Our target was a DUF423-domain-containing protein from Monodopsidaceae. The site was a largely hydrophobic surface formed by neighbouring helices, with basic residues at its edge.

This was the target sequence: MVFQALGGISMATSVGLGAYGAHGLASRLKELEKAQIPPASTTASPHEVWSRANAYQQLHSLGLLLTPLLSQPHSKLRALAGFSFSSGIVLFSGGLYAATWTGNRQLSSGAPFGGVAFMIGWVALAVARRRPLSTPKPAL

And this was the starting design, a 93-residue minibinder: SPYLPFIPIAKILYDIARDLRRGGGSREERREDRSFIKLVFTLIAVAAAQKNPELGVEIFKAVADADDTDEDIEKLAGKALVLLAEAEADALS

The predicted pose of the binder on its target:
């Protein structure tokens, strides 16, 4: 199932990105400082932003793994949940990683949209445990 | 463009709304599905309003104007999909 594969791959990459946050990001931030590029965020440190992106990627990678377990095969609600989680990871976590790494705040401009996509995914999973949206009435 | 992923999301919701018109579910199940669709488009309107207040208002008005019928929910989904597609086209120009 595609969402199981996406969730697994996203979780694996999140481990690598977490390690980069701990061991590589500080060197990149020094490069930005030398280039006189200020941090993208004014309310949180770059490490805090990176850790938030990483935590949300991991949480919603689990959401992707849950999608095929909590929904009917070939249901539109399964597609909605999986696509919403995937889009959320790209917009929220991807945006925050990119903005932190480059210093370019514009790259995180989709993060609030990613947050809404995450919410849509969880609401869809809550509904997806029901019978299909259209069930023919029994004859007589 | 931050609207781009919401177009496929709205398309899936439109397909779900069209399925309501086939009349396959119970009255209660269809009512719950109508409420779910309105909730998700309300969330999309909130997201859109963060960068495009006019788009957010238009989608929210479509949600508020929809009567609790399968037909009106399908019309809502179609209108929201068009509004999102138009906003994406404008953002690309």
């Amino acid at each position: 199932m595609v969402f199981q594969a996406l969730g697994g791959i996203s979780m694996a990459t999140s481990v690598g990105l977490g390690a980069y946050g701990a061991h590589g990001l500080a060197s990149r931030l020094k490069e930005l400082e030398k280039a006189q590029i200020p941090p993208a965020s004014t309310t949180a440190s770059p490490h805090e932003v990176w850790s938030r992106a990483n935590a949300y990627q991991q949480l919603h990678s689990l959401g992707l793994l849950l999608t095929p377990l909590l929904s009917q095969p070939h249901s539109k609600l399964r597609a909605l949940a999986g696509f919403s989680f995937s889009s959320g990871i790209v917009l929220f976590s991807g945006g925050l990683y990119a903005a932190t790494w480059t210093g370019n705040r514009q790259l995180s401009s989709g993060a609030p949209f990613g947050g809404v996509a995450f919410m849509i995914g969880w609401v869809a999973l809550a509904v997806a445990r029901r019978r299909p949206l259209s069930t023919p009435k029994p004859a007589l | 463009s931050p609207y781009l992923p919401f177009i496929p999301i709205a398309k899936i919701l439109y397909d779900i709304a069209r399925d309501l018109r086939r009349g396959g579910g119970s009255r209660e199940e269809r009512r719950e599905d109508r409420s779910f669709i309105k909730l998700v488009f309300t969330l999309i309107a909130v997201a859109a309003a963060q960068k495009n207040p006019e788009l957010g208002v238009e989608i929210f008005k479509a949600v508020a104007d929809a009567d609790d019928t399968d037909e009106d929910i399908e019309k809502l989904a179609g209108k929201a999909l068009v509004l999102l597609a138009e906003a994406e086209a404008d953002a690309l120009s």

The binder's first helix lay along target residues K76, L80, F83 and F113, while its second covered V116, I120 and V127. Each mutant was compared with the best design so far, which I'll call the baseline. All the structures and effects you'll hear about came from computation, and none was measured in an experiment.

## Mutant 1: Y3I, D19Q, G24M

We began with Y3I, D19Q and G24M. In the binder, Y3 rested on target F113, D19 formed a salt bridge with target K76, and loop residue G24 grazed target K137. The modelled interface deteriorated, and the binder could no longer be placed reliably. Losing the charge pair may have mattered, but the three effects could not be separated.

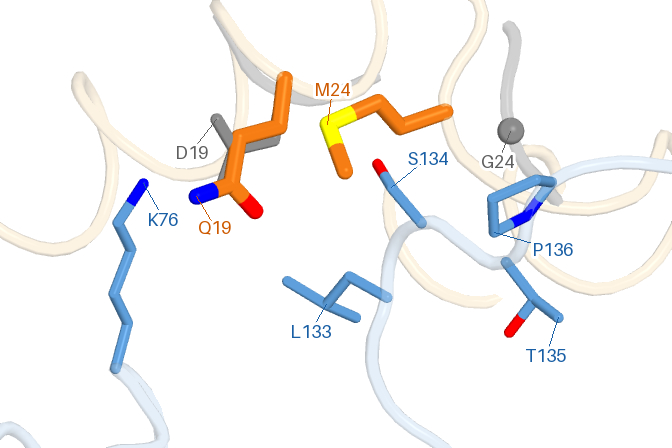
D19Q and G24M overlaid on the earlier pose near target K76 and L133 to P136, with old side chains gray, new ones orange and target residues blue. The close-ups each come from a single predicted structure, whose polar contacts are dashed; the text counts only contacts that most of the models share.

## Mutant 2: P5A

Next came P5A, at a first-helix proline that sat against target F83, S87 and L91. Predicted affinity was lower. No clear binding mode emerged, perhaps because alanine covered less of that patch in this background.

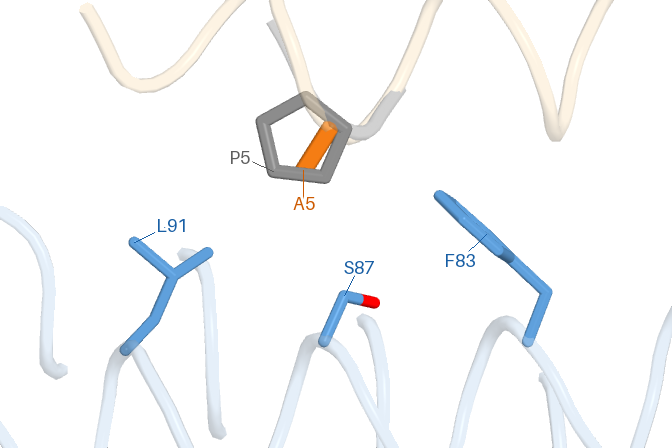
P5A beside target F83, S87 and L91.

## Mutant 3: I44M

In the second helix, I44M replaced an isoleucine that just reached target I120. The mutation was predicted to be harmful. The binder's placement became uncertain, which so light a contact did little to explain.

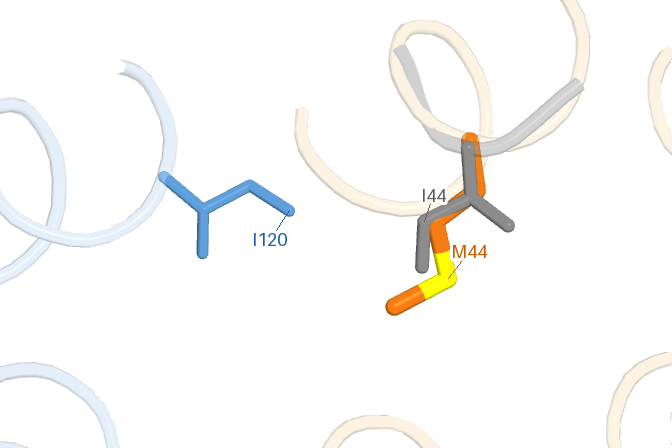
I44M next to target I120.

## Mutant 4: D15N, G24Y, G25E

Here D15N neutralized an aspartate lying against target K76, while G24Y and G25E replaced two loop glycines with little or no target contact. Together they were predicted to be deleterious, and gave no dependable complex. The loop may have needed glycine's flexibility, or the lysine may have favored an acidic neighbour.

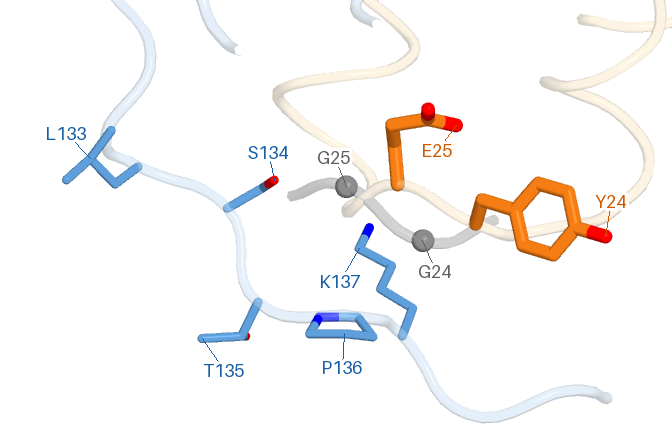
G24Y and G25E near target L133 to K137.

## Mutant 5: P5A, P8G, D15E

P5A then returned, accompanied by P8G and D15E. Both binder prolines had touched target F83, and D15 had touched target K76. The modelled interface improved, making this the baseline.

A5 and G8 only skimmed the target, and E15 stayed against K76. Binder I9 gained target I120, although A47 lost target F113 and K51 lost its hydrogen bond to target S109. Removing both prolines may have let the helix settle differently. Since P5A alone had been unfavorable, the gain seemed to depend on its companions.

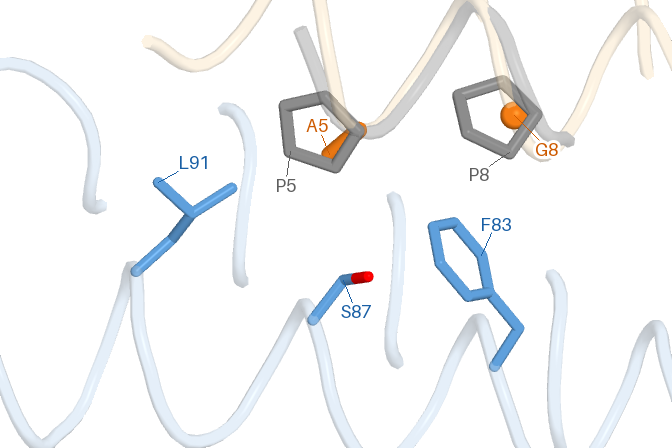
P5A and P8G facing target F83, S87 and L91.

## Mutant 6: A48E

A48E put an acid where a binder alanine had brushed target F113. Predicted affinity fell, and the model settled on no reliable arrangement. A longer, charged side chain probably fitted poorly beside that aromatic ring.

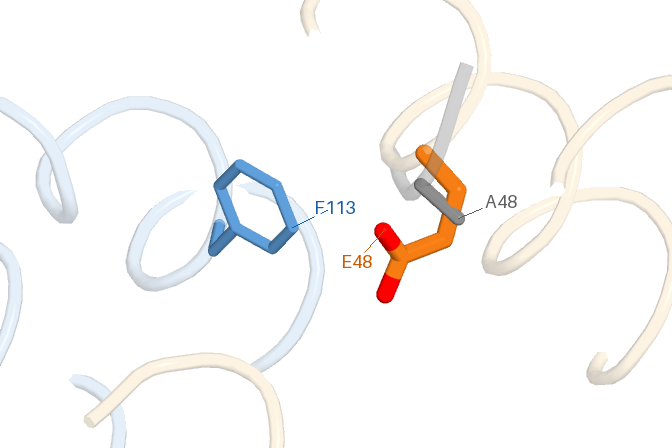
A48E beside target F113.

## Mutant 7: L43Q

L43Q exchanged a second-helix leucine, then in light contact with target V116 and I120, for glutamine. The modelled interface deteriorated sharply, leaving no credible placement. These side chains are similar in size, so the likely problem was polarity: an amide gives up water on burial, and these target side chains offered no hydrogen bonds in return.

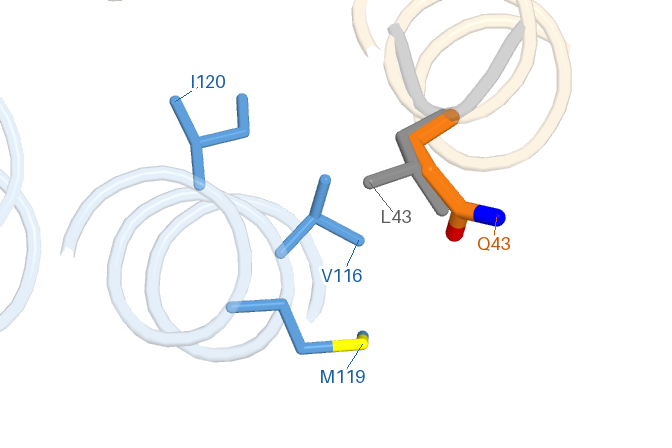
L43Q overlaid on the earlier pose, with target V116, M119 and I120.

## Mutant 8: I12K

Now consider I12K, at a binder isoleucine that touched target K76, A79, L80 and F83. It was predicted to be neutral, and the baseline kept isoleucine. The lysine retained all those partners except K76, presumably because its long hydrocarbon stem could stand in for a hydrophobic side chain.

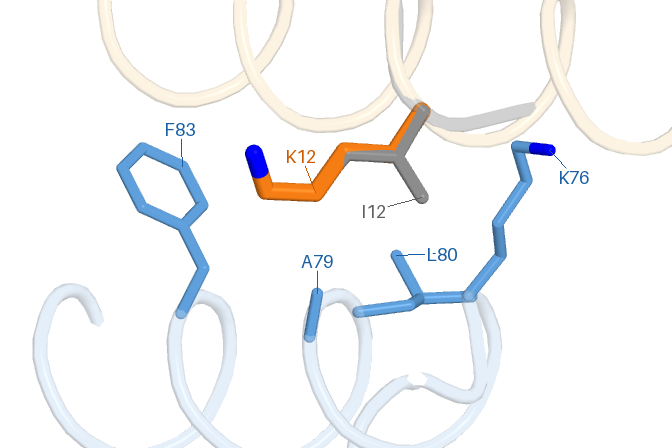
I12K among target K76, A79, L80 and F83.

## Mutant 9: E29R

E29R reversed a charge in the second helix, where the glutamate had leaned on target R131 and made a backbone hydrogen bond with it. Predicted affinity was higher, and the mutation was carried forward. Yet the new arginine sat near target R130 and R131, where we would expect repulsion. The contacts did not explain this gain.

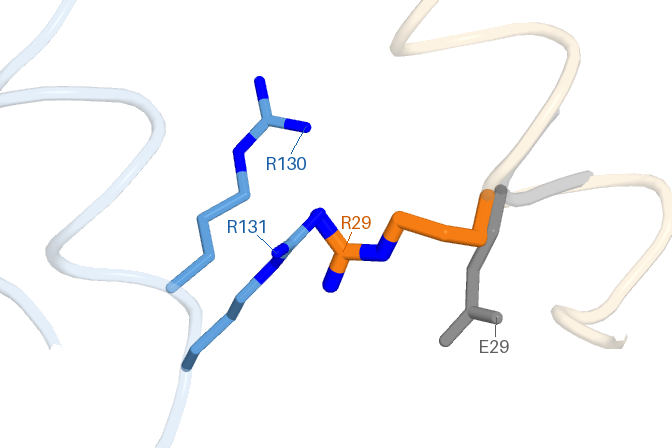
E29R near target R130 and R131.

## Mutant 10: D72A

D72A removed an acid from the binder's fourth helix, at a position with no consistent target contact. The change was predicted to be deleterious. Alanine found no steady partner either, so any cause was probably indirect, perhaps within the binder's own fold.

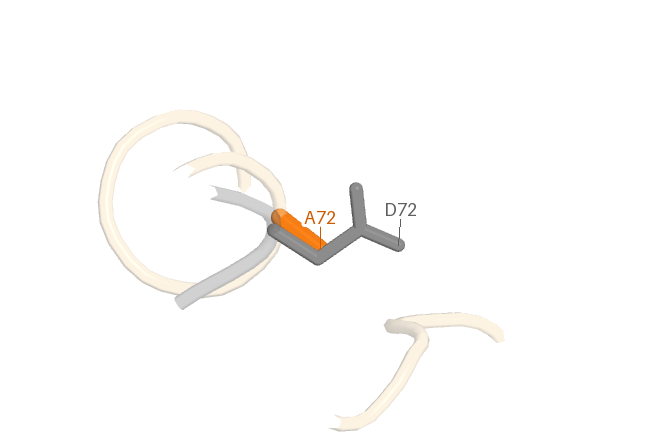
D72A, with no target residue close enough to draw.

## Mutant 11: I12V, D19E, V40P

This mutant combined I12V, D19E and V40P. Binder I12 had occupied the patch around target L80, D19 had paired with target K76, and V40 had rested on target I120. Predicted affinity was far lower, with no well-defined complex. I would suspect the proline, which interrupts helical hydrogen bonding, but it was never tested alone.

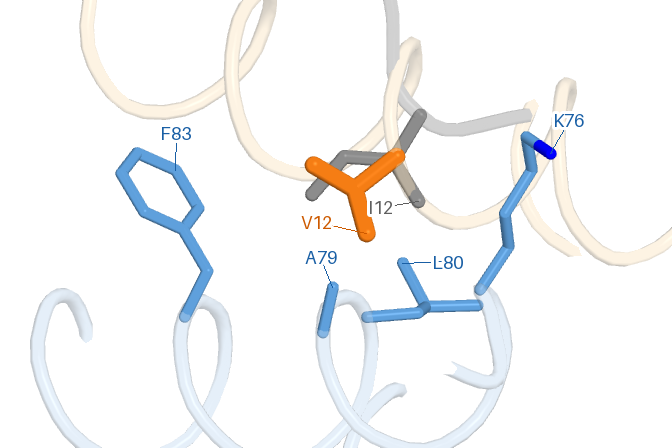
I12V overlaid on the earlier pose, with target K76, A79, L80 and F83.

## Mutant 12: P2W, F6G, L13R

P2W, F6G and L13R all fell in the first helix. P2 had touched target L91 and F113, F6 had covered target F113, V116 and A117, and L13 had grazed target L80. The combination was predicted to be very harmful, and the binder's position was unresolved. Added bulk, a lost aromatic ring and a charge near a hydrophobic surface could each have contributed.

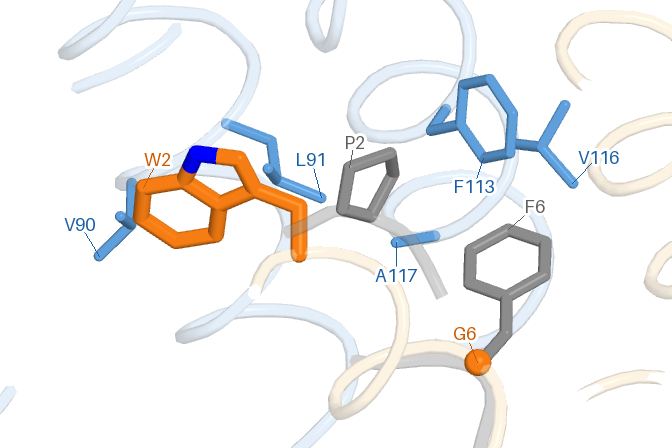
P2W and F6G overlaid on the earlier pose, with target V90, L91, F113, V116 and A117.

## Mutant 13: D33L, A48S, Q50F

Then came D33L, A48S and Q50F. In this baseline, D33 had no regular partner, while A48 and Q50 lightly touched target F113 and P112, respectively. The set was predicted to be beneficial, and all three joined the baseline.

L33 brushed target L77 and V127, S48 still grazed F113, and F50 made no persistent contact. Elsewhere, binder I16 reached target L77 and R29 hydrogen-bonded to the backbone of target V127, while I12 lost target A79. Leucine may have suited that nonpolar edge better than aspartate, though no single mutation could be credited.

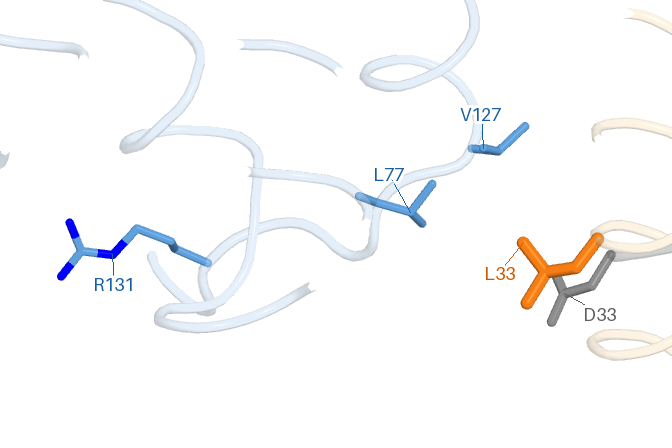
D33L near target L77, V127 and R131.

## Mutant 14: A5L

A5L enlarged the binder alanine that skimmed target F83, S87 and L91. The modelled interface deteriorated greatly. Leucine did reach target L91, F113 and A117, but binder P2, Y3 and I9 lost their respective contacts with L91, F113 and I120. Its bulk probably displaced the helix, so that new contacts came at the neighbours' expense.

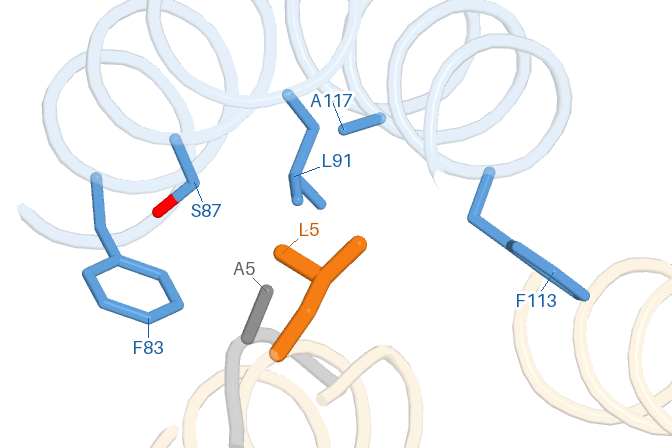
A5L among target F83, S87, L91, F113 and A117.

## Mutant 15: A47G

A47G removed a second-helix methyl group that rested on target V116. This was predicted to be helpful, and it became part of the baseline. Glycine only grazed target F113 and V116, but binder L43 now nestled against target M119 and I120, while I16 lost target L77. The extra room may have let the leucine, one turn away, sit closer.

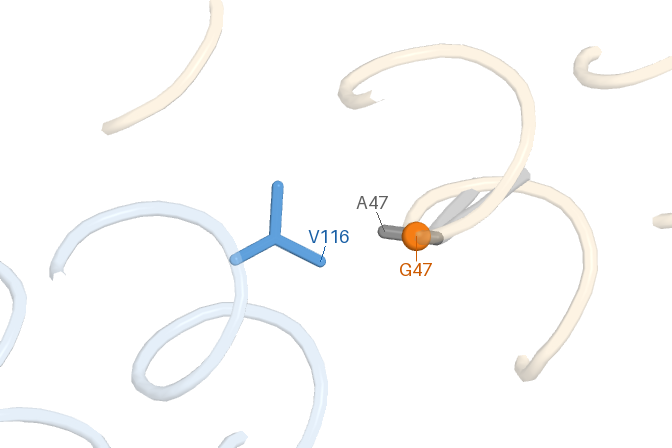
A47G beside target V116.

## Mutant 16: F6H

With F6H, histidine replaced the binder phenylalanine lying on target F113 and V116. Predicted affinity dropped steeply, and no trustworthy arrangement remained. Histidine is also aromatic, but smaller and more polar, which suggested that this position needed a large nonpolar surface.

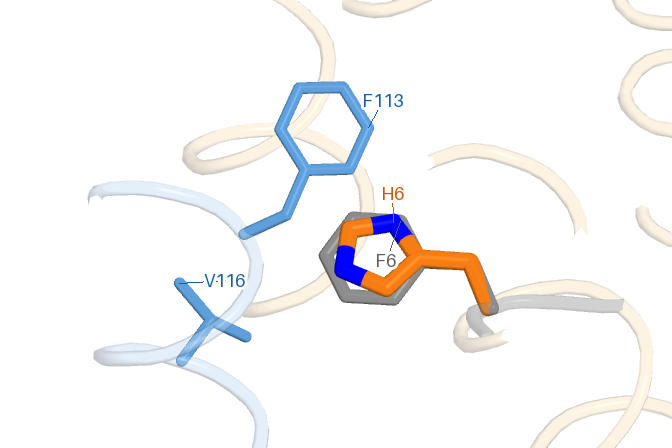
F6H facing target F113 and V116.

## Mutant 17: I9D, I12V, D19S

I9D, I12V and D19S ran along the first helix. I9 had touched target L80, F83 and I120, I12 had covered the adjoining patch, and D19 had bridged to target K76. These mutations were predicted to be strongly deleterious.

D9 hydrogen-bonded to target S84 but lost I120, which binder I44 picked up. V12 kept only target K76 and L80, and S19 had no lasting contact. One hydrogen bond probably could not repay a partly buried charge, thinner packing and a lost salt bridge.

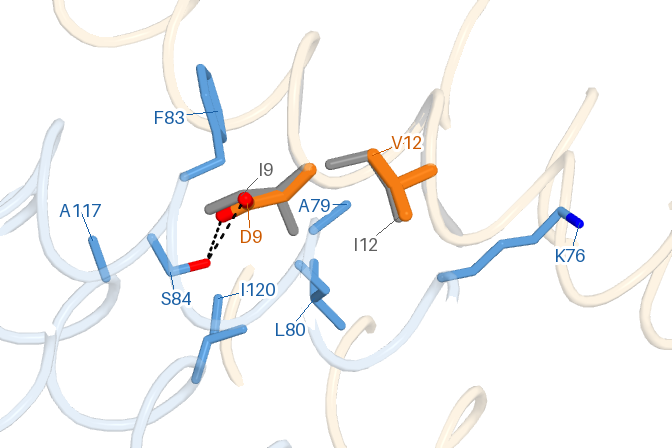
I9D and I12V with target K76, A79, L80, F83, S84, A117 and I120.

## Mutant 18: I9T, I16D, L43G

I9T, I16D and L43G affected both contacting helices. Binder I9 had sat against target L80, F83 and I120, I16 against K76, and L43 against M119 and I120. The modelled interface deteriorated severely, and the binder found no convincing position. Stripping hydrophobic surface from both helices was the likely cause, though each mutation's share was unknown.

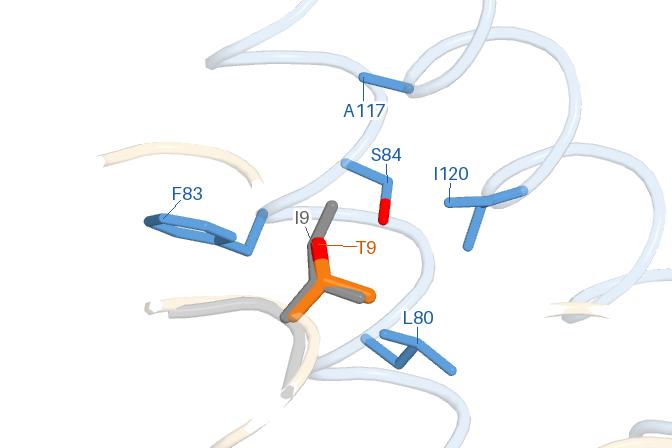
I9T overlaid on the earlier pose, with target L80, F83, S84, A117 and I120.

## What the predictions favored

The best design was mutant 15, whose modelled interface was confidently placed and far better than at the start. It carried P5A, P8G, D15E, E29R, D33L, A47G, A48S and Q50F.

This was its sequence: SPYLAFIGIAKILYEIARDLRRGGGSRERRRELRSFIKLVFTLIAVGSAFKNPELGVEIFKAVADADDTDEDIEKLAGKALVLLAEAEADALS

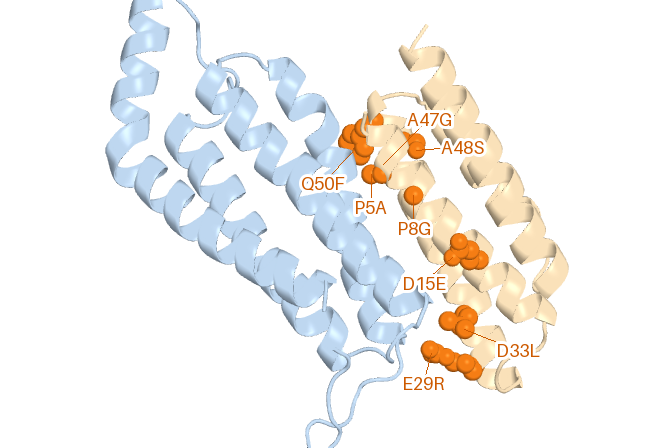
The final complex, with the target pale blue, the binder pale orange and side chains that differ from the start as orange spheres.

So what did this target want? The predictions favored a hydrophobic face spread over two binder helices. On the first, F6 supplied a large nonpolar ring for target F113 and V116, while aliphatic I9 and I12 covered target L80 and F83, with lysine tolerated at position 12. On the second, V40 and L43 met target I120, and F36, never mutated, spanned target L77, L80, V123, A124 and V127. Single mutations made the clearest case for keeping F6 and L43 nonpolar.

Around that core, the favored binder placed acidic E15 and D19 beside target K76, R29 by the backbone of target V127, and F50, in the final model, against target P112. It had glycine at position 47 and a small residue at position 5, where alanine was favored only alongside P8G and D15E. The predictions argued against bulk at binder position 5, glutamate at 48, methionine at 44, alanine at 72 and, above all, polar side chains in the middle of the hydrophobic face.